Fitting an antibody to an acidic and hydrophobic carrier domain surface

The target, a carrier domain-containing protein from Actinomycetes, presents a largely helical site where leucine and phenylalanine side chains lie among carboxylates. A binder must cover the nonpolar patch without burying the neighboring charges unpaired. Ours is an antibody Fv, with heavy (HC) and light (LC) chains each numbered sequentially. Residues without a chain label belong to the target. All structures and binding effects here are computed estimates that await experimental confirmation.

Target: MTMNGSQQVGTDVTATMIAALAQLLNRDAATIDANSRLFEDLGIDSTGVLELLMQLEAELDVEFDAETLEPNDFETVGALAAYVAKEAAA

Starting binder: VH: QVQLVQSGAEVKKPGASVKVSCKASGYTFTLYIVHWVRQAPGQGLEWMGETDPDNREATYNEKFKGKATMTRDTSTSTAYMELSSLRSEDTAVYYCTISFFFQPRMGYWGQGTLVTVSS VL: DIVMTQTPLSLSVTPGQPASISCRSSQSLVDSKGKNYLEWYLQKPGQSPKLLIYKASNRYSGVPDRFSGSGSGTGFTLKISRVEAEDVGVYYCFQNLQSPYTFGGGTKLEIK

Predicted structure:
């Protein structure tokens, strides 16, 4: 079955982030969703956050400005994905 | 909103130790670097050191290495600084202050803890 | 260690007049991206220090726009366009480029 020609699987920031998290944390991507809390549910630490952001910069060909990051952006996968989507659109 | 509440003033004799606490509320503690700053009576500010957000080794100003021990307890959102082998020169107000890991500026300060060392 | 030198040591200003405080560092405070890691703090009498300016020229949240910072490299200036009574206290510059982070010696601002 031929899909619509402009459907872009994997360009969704949330999906890209979940894939990156699954790799970093060595866990099944199916266990991660937008409501997953980065620290409390997924157990990432500050070093893991740095690695995640570096990987997303490479995957999405963007450069994040640390001055625009806020603590609440790291509450959940969805919050961070919204931040990344905002930065990628700029 | 972020608040830092420090333990109360202490009066100690030379040779004793003191442990100052700094309890944080209103933020995800793992994203903040905790700094300690000293101010001797009538004098300026001195940066003493910091603890990383992942509770690894502290980074000390060499002047205070061996004098100060900085730790943190993520489960209680509390940072600690212990001063050992107190001397009269250690009399000062000690502040805890925090910076967001990605924005290294000290935007939130504790109220200060006066430590007085007298014989 | 990076030495931070402030001038003047004290400053007496008539209310409504401008004030200017200088800070020099013994080494450049510019990182590889051209950002200056220089901050200004105010300690009002009996209070904890409060952040005014970060990265040389950015006002921190809640800081009135009469405060401005400028400079790059080794020379920096804090300006107050119209001094008010509430501005009394000791002003410190601070570098956070290289550990150990260091404060300047302070500049006391008084109302004439």
């Amino acid at each position: 079955m031929t899909m619509n020609g402009s459907q872009q699987v994997g360009t969704d920031v949330t999906a890209t982030m979940i894939a990156a998290l699954a790799q970093l944390l060595n866990r099944d991507a199916a266990t991660i969703d937008a409501n997953s809390r980065l620290f409390e549910d997924l157990g990432i630490d500050s070093t893991g956050v740095l690695e995640l952001l570096m990987q997303l910069e490479a995957e999405l060909d963007v450069e994040f400005d640390a001055e625009t990051l806020e603590p609440n952006d790291f509450e959940t996968v969805g919050a961070l994905a919204a931040y990344v989507a905002k930065e990628a659109a700029a | 909103q972020v608040q830092l509440v420090q333990s109360g003033a202490e009066v100690k004799k030379p040779g004793a130790s003191v442990k100052v606490s700094c309890k944080a509320s209103g933020y995800t503690f793992t994203l903040y670097i905790v700094h300690w700053v000293r101010q001797a009576p009538g004098q300026g500010l001195e940066w003493m050191g910091e603890t990383d957000p992942d509770n690894r080794e502290a980074t000390y100003n060499e002047k205070f290495k061996g004098k100060a021990t900085m730790t943190r307890d993520t489960s209680t959102s509390t940072a600690y600084m212990e001063l050992s082998s107190l001397r009269s020169e250690d009399t000062a107000v000690y502040y805890c202050t925090i910076s967001f890991f990605f924005q290294p500026r000290m935007g939130y300060w504790g109220q200060g803890t006066l430590v007085t060392v007298s014989s | 260690d990076i030495v931070m030198t402030q001038t003047p040591l004290s400053l007496s200003v008539t209310p409504g007049q401008p004030a200017s405080i200088s800070c020099r560092s013994s080494q450049s405070l510019v990182d590889s991206k051209g950002k200056n890691y220089l901050e200004w703090y105010l300690q009002k009498p009996g209070q904890s220090p409060k952040l005014l300016i970060y990265k040389a020229s950015n006002r921190y949240s809640g800081v009135p726009d009469r405060f401005s910072g400028s400079g790059s490299g080794t020379g920096f200036t804090l300006k107050i366009s119209r001094v008010e009574a509430e501005d009394v206290g000791v002003y410190y510059c601070f570098q956070n480029l290289q550990s150990p982070y260091t404060f300047g010696g302070g500049t006391k601002l008084e109302i004439k």

In the starting model, HC F100, F101 and F102 of CDR-H3 cover the nonpolar patch, while CDR-H1 lies against F39. Each design is compared with its parent, the best sequence so far.

Design 1. Consider HC R105L with LC Y54S. Relative to the parent, predicted affinity is sharply lowered. HC R105 forms a salt bridge with E67, which LC Y54 only grazes. The variant has no reliable pose, but leucine cannot pair with a carboxylate, so losing that bridge is a plausible cause.

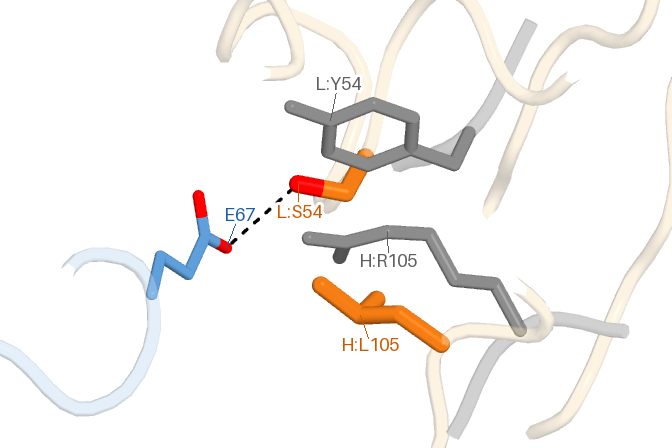
HC R105L and LC Y54S near E67, with old side chains gray, new ones orange and target residues blue. Dashes in these pictures mark polar contacts in a single prediction; the text counts only contacts that most of the models share.

Design 2. Under HC T30A/Y32R with LC K55E, the interface is predicted to become much weaker. In the parent, HC T30 brushes F39 and S46, HC Y32 brushes P71, and LC K55 pairs with E67. No dependable pose emerges. The charge reversal beside E67 could turn attraction into repulsion, though it is not tested alone.

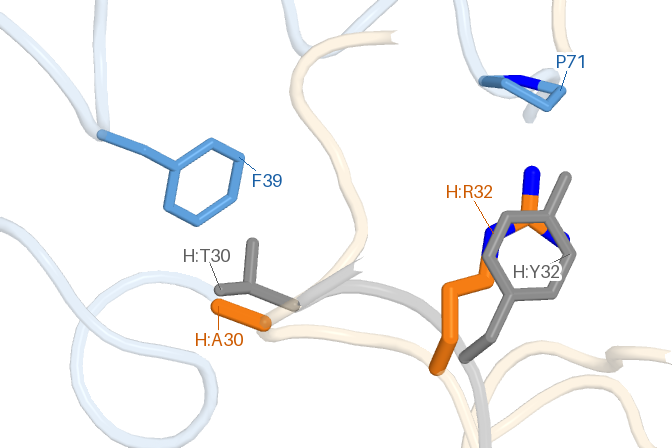
HC T30A/Y32R with F39 and P71.

Design 3. Computed binding strength for the HC F100M, LC Y54L variant seems lower than for the parent. HC F100 rests against L69, E70, P71 and F74, whereas LC Y54 is marginal. Methionine may fill this site less well than a flat ring, but the variant's pose is too uncertain to tell.

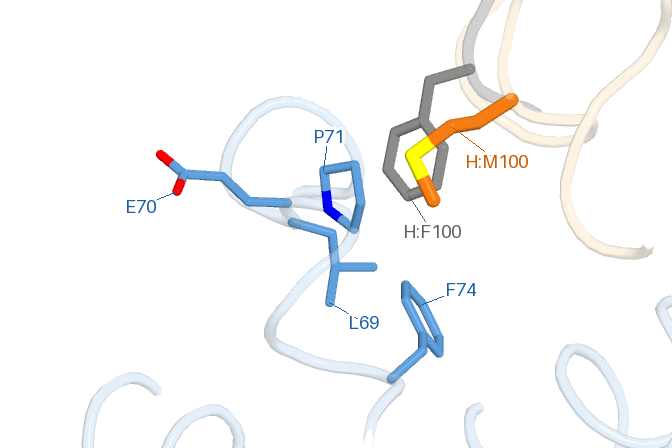
HC F100M with L69, E70, P71 and F74.

Design 4. HC A58T/Q103R, in CDR-H2 and CDR-H3, weakens predicted binding. HC A58 has no stable contact, but HC Q103 hydrogen-bonds to the backbone of A66, E67 and L69. The variant cannot be placed reliably. Arginine's charge suits an acidic target, yet its shape may not suit these backbone groups.

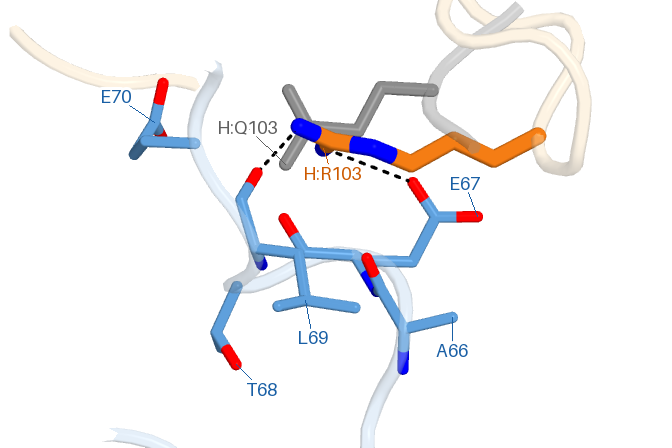
HC Q103R beside the stretch from A66 to E70.

Design 5. Engineered into the parent, HC T28V/Y32R/D54Y greatly loosens predicted binding. HC T28 touches F39, HC Y32 skims P71, and HC D54 sits near the like-charged D45. Removing that repulsion does not rescue the combination, which lacks a trustworthy pose. HC Y32R, shared with design 2, is one suspect.

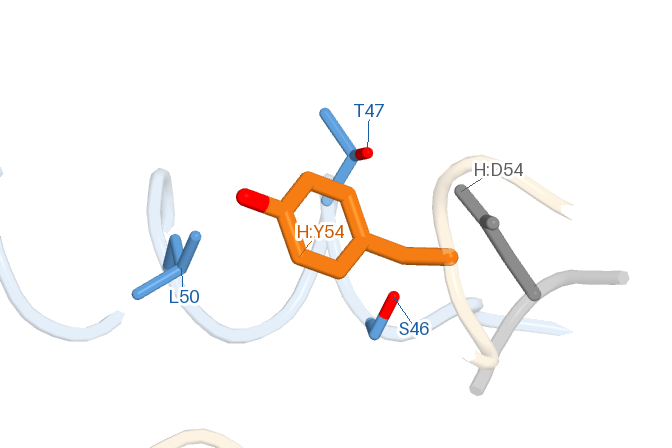
HC D54Y, overlaid on the parent's pose, with S46, T47 and L50.

Design 6. After HC T28S/F101M, the binder shows a large predicted gain in affinity. The serine keeps the contact with F39, and the methionine keeps that with L50. Around them, HC L31 trades P71 for S46 and V49, HC F102 reaches A66, and HC D54 no longer crowds D45, although HC Q103 loses its bond to A66. Flexible methionine may let the loops settle better, but neither mutation is isolated. This design becomes the parent.

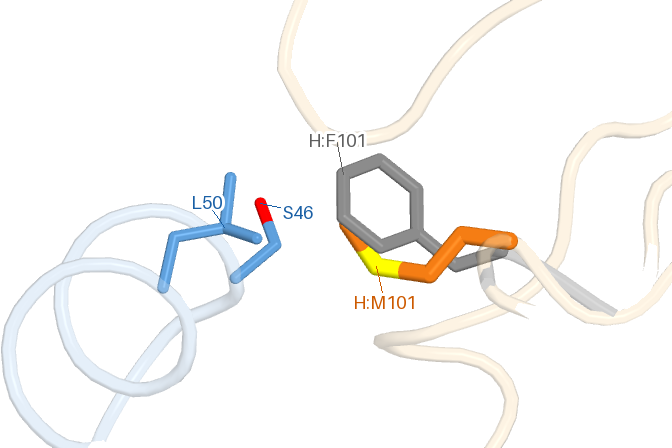
HC F101M with S46 and L50.

Design 7. Consider HC T30R/Y32F/Q103T. Predicted affinity falls far below the parent's. The arginine retains F39 and bonds to the I44 backbone, and the phenylalanine leans on P71. Threonine at HC 103 still touches E67 but loses glutamine's hydrogen bonds to E70 and the backbone of E67 and L69, probably because it is too short. HC L31 also releases S46 and V49.

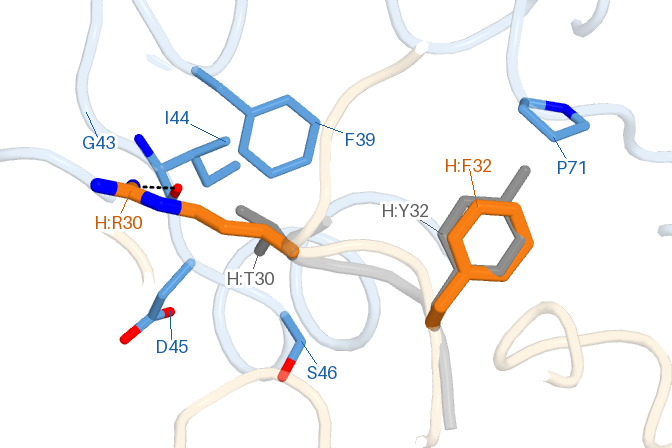
HC T30R/Y32F with F39, I44, D45, S46 and P71.

Design 8. Under HC T30L/L31T/F102Y, the modelled interface becomes much weaker. In the parent, HC T30 and L31 lie against F39 and S46, and HC F102 nestles among V49, L50, L53, A66, L69 and F74. No credible pose remains. Shrinking the leucine and adding a hydroxyl in such nonpolar surroundings could each be costly.

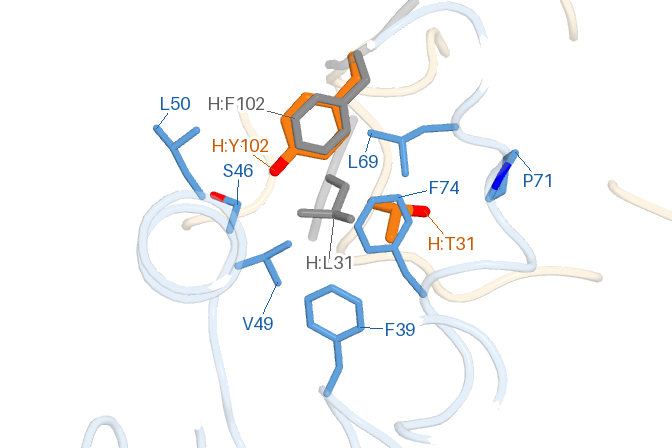
HC L31T/F102Y with F39, V49, L50, L69 and F74.

Design 9. Predicted binding strength for HC L31Y/Q103V seems far lower than for the parent. Tyrosine keeps leucine's partners, adds D45 and bonds to the I44 backbone, while HC T30 loses D45 and S46. Valine touches E67 but has no polar group to replace glutamine's hydrogen bonds. As in design 7, new contacts in CDR-H1 apparently fail to compensate.

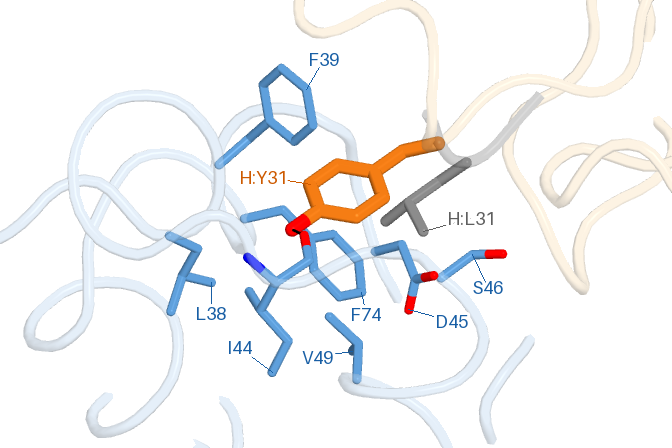
HC L31Y with F39, I44, D45, S46, V49 and F74.

Design 10. HC L31F/P53A/D54E, spanning CDR-H1 and CDR-H2, greatly weakens predicted binding. Phenylalanine meets the same partners as leucine, but HC S28 loses F39 and HC T30 loses D45 and S46, suggesting that the ring displaces its neighbors. Alanine gives up proline's snug fit and backbone bond to S46. Glutamate bonds to S46 but presses its charge against D45.

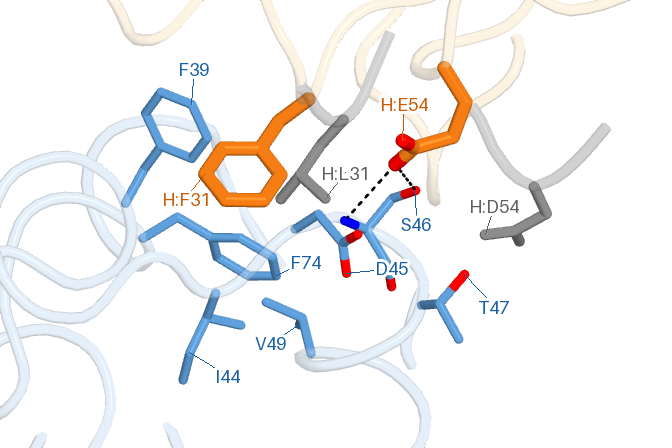
HC L31F/D54E with F39, D45, S46, V49 and F74.

Design 11. Engineered into the parent, HC S28N/P53H/M101F loosens predicted binding severely. These positions face F39, S46 and L50, respectively, and the variant has no convincing pose. Reverting HC 101 may undo part of design 6's gain, but histidine could equally crowd S46.

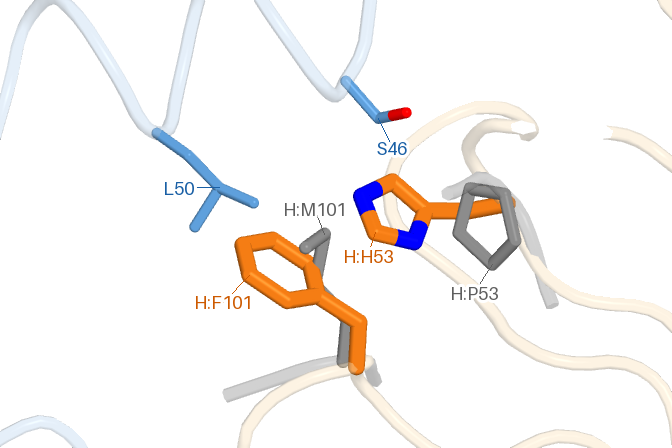
HC P53H/M101F, overlaid on the parent's pose, with S46 and L50.

Design 12. After HC Y32V/P104L, the binder shows a predicted loss in affinity. Valine drops tyrosine's faint contact with P71, and neither residue at HC 104 engages the target. HC M101 gains S46 while HC F102 loses A66. These small shifts explain little; the replaced residues may help shape the loops.

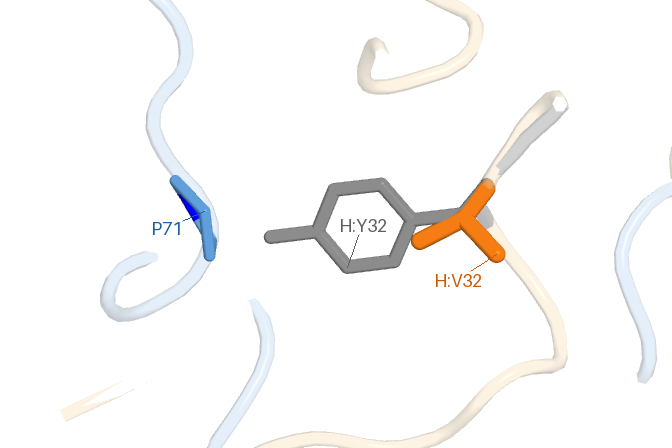
HC Y32V with P71.

Design 13. Consider HC L31F/F100G/F102N. Predicted affinity is sharply lowered. All of these positions converge on F74 in the parent. Glycine removes the ring against P71, and asparagine offers a polar amide to V49, L50 and L53. The lack of a reliable pose is consistent with a dismantled hydrophobic core.

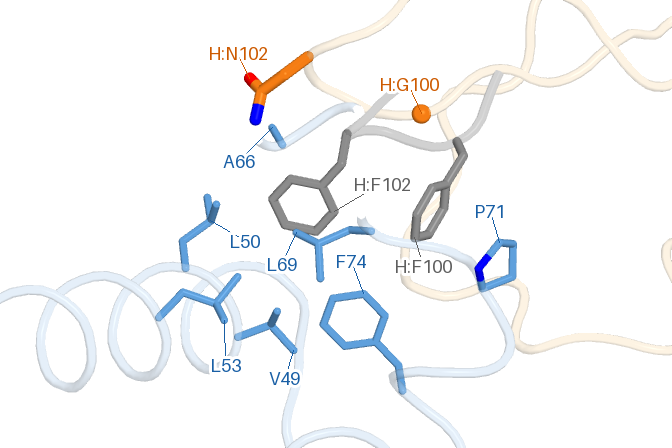
HC F100G/F102N, overlaid on the parent's pose, with V49, L50, L53, L69, P71 and F74.

Design 14. Under HC Y27R/T30Y/Q103Y, the predicted interface is about as strong as before, and the parent is kept. The arginine exchanges contact with P71 for a hydrogen bond to N72 and a salt bridge with E75. HC Y30 holds F39 but not D45 or S46. HC Y103 keeps a bond to the L69 backbone, which threonine and valine do not, while losing those to E67 and E70. Gains and losses may cancel.

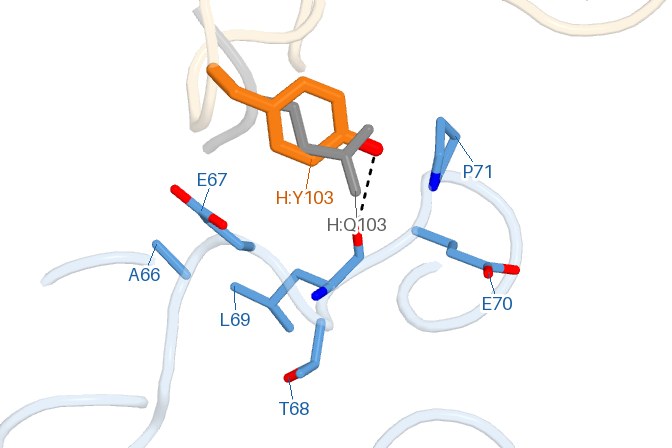
HC Q103Y beside the stretch from A66 to P71.

Design 15. Computed binding strength for HC Y27T/L31F/F100L seems far lower than for the parent. Threonine scarcely reaches P71. HC F31 exchanges F39 for D45, and HC S28 and T30 lose contacts as in design 10. HC L100 keeps the ring's partners, though perhaps with less surface. Bulk at HC 31 is again a suspect.

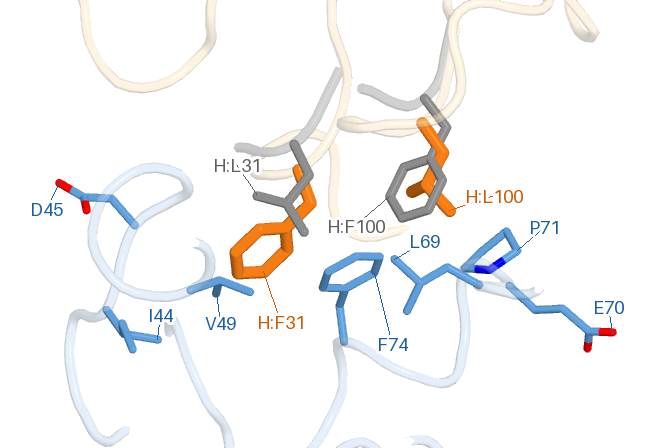
HC L31F/F100L with D45, V49, L69, P71 and F74.

Design 16. HC T30L/N55G/E57S, across CDR-H1 and CDR-H2, strengthens predicted binding. Leucine keeps F39, a suitably nonpolar partner, and releases D45 and S46. HC L31 shifts from S46 and V49 to P71, and HC D54 bonds to T47 despite approaching D45. HC 55 and 57 make no stable contact before or after, so any benefit is presumably indirect: glycine may ease the turn, and serine removes negative charge near an acidic target. This design becomes the parent.

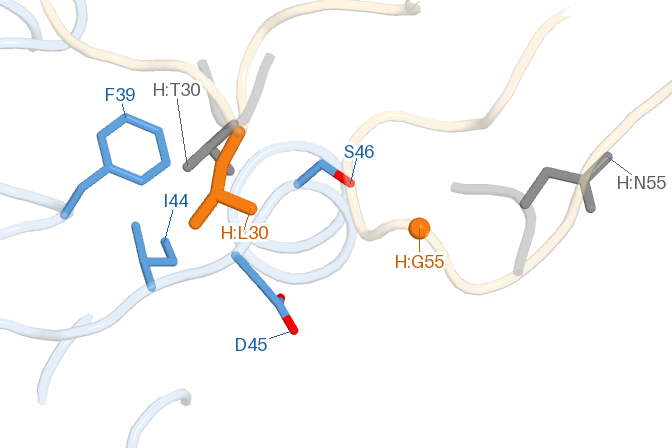
HC T30L/N55G with F39, I44, D45 and S46.

Design 17. Engineered into the parent, HC P104V/M106L with LC L97I loosens predicted binding. None of these positions holds the target before or after, so contacts do not explain the loss. As in design 12, replacing HC P104 may relax a useful loop shape.

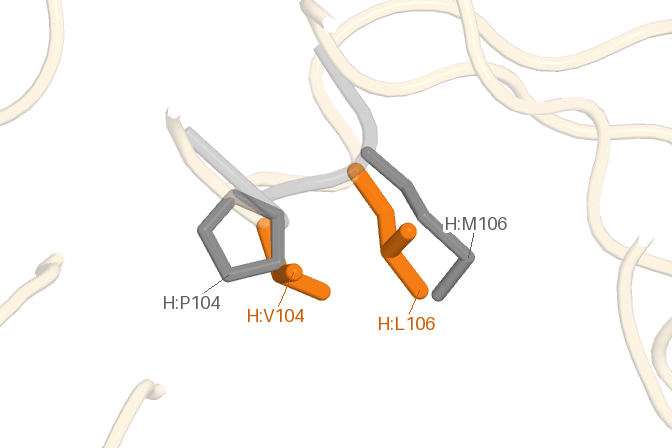
HC P104V/M106L, with no target residue close enough to draw.

Design 18. After HC S28T/L30A, the binder shows approximate parity in predicted affinity, and the parent is kept. Threonine meets F39 more fully than serine does, and alanine still reaches it. Either these positions are tolerant or the mutations offset each other.

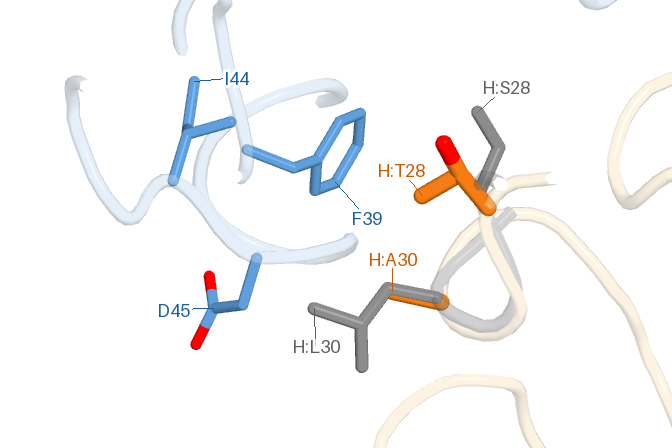
HC S28T/L30A with F39, I44 and D45.

The best overall is design 16, carrying HC T28S/T30L/N55G/E57S/F101M, with predicted binding far stronger than the starting binder's.

Final binder: VH: QVQLVQSGAEVKKPGASVKVSCKASGYSFLLYIVHWVRQAPGQGLEWMGETDPDGRSATYNEKFKGKATMTRDTSTSTAYMELSSLRSEDTAVYYCTISFMFQPRMGYWGQGTLVTVSS VL: DIVMTQTPLSLSVTPGQPASISCRSSQSLVDSKGKNYLEWYLQKPGQSPKLLIYKASNRYSGVPDRFSGSGSGTGFTLKISRVEAEDVGVYYCFQNLQSPYTFGGGTKLEIK

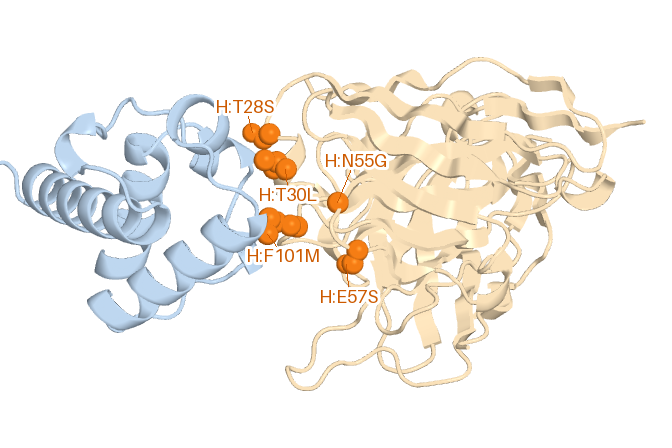
The final complex, with the target pale blue, the binder pale orange and side chains that differ from the start as orange spheres.

The predictions favor a hydrophobic center: phenylalanine at HC 100 against P71 and F74, phenylalanine at HC 102 among V49, L50, L53 and L69, methionine at HC 101 beside L50, and leucine at HC 31 against F39 and F74. HC 28 and 30 appear more forgiving. Around the center, they favor a side chain at HC 103 that can hydrogen-bond to the L69 backbone, such as glutamine, and positive charges at HC 105 and LC 55 for E67. In the final model, HC R56 also pairs with D45, and HC D54 bonds to S46 and T47.

The predictions disfavor aromatic bulk at HC 31, polar groups at HC 102, short branched side chains at HC 103, loss of the charges facing E67, and replacement of HC Y32, P53 or P104. Because every design combines mutations, each of these preferences remains an inference.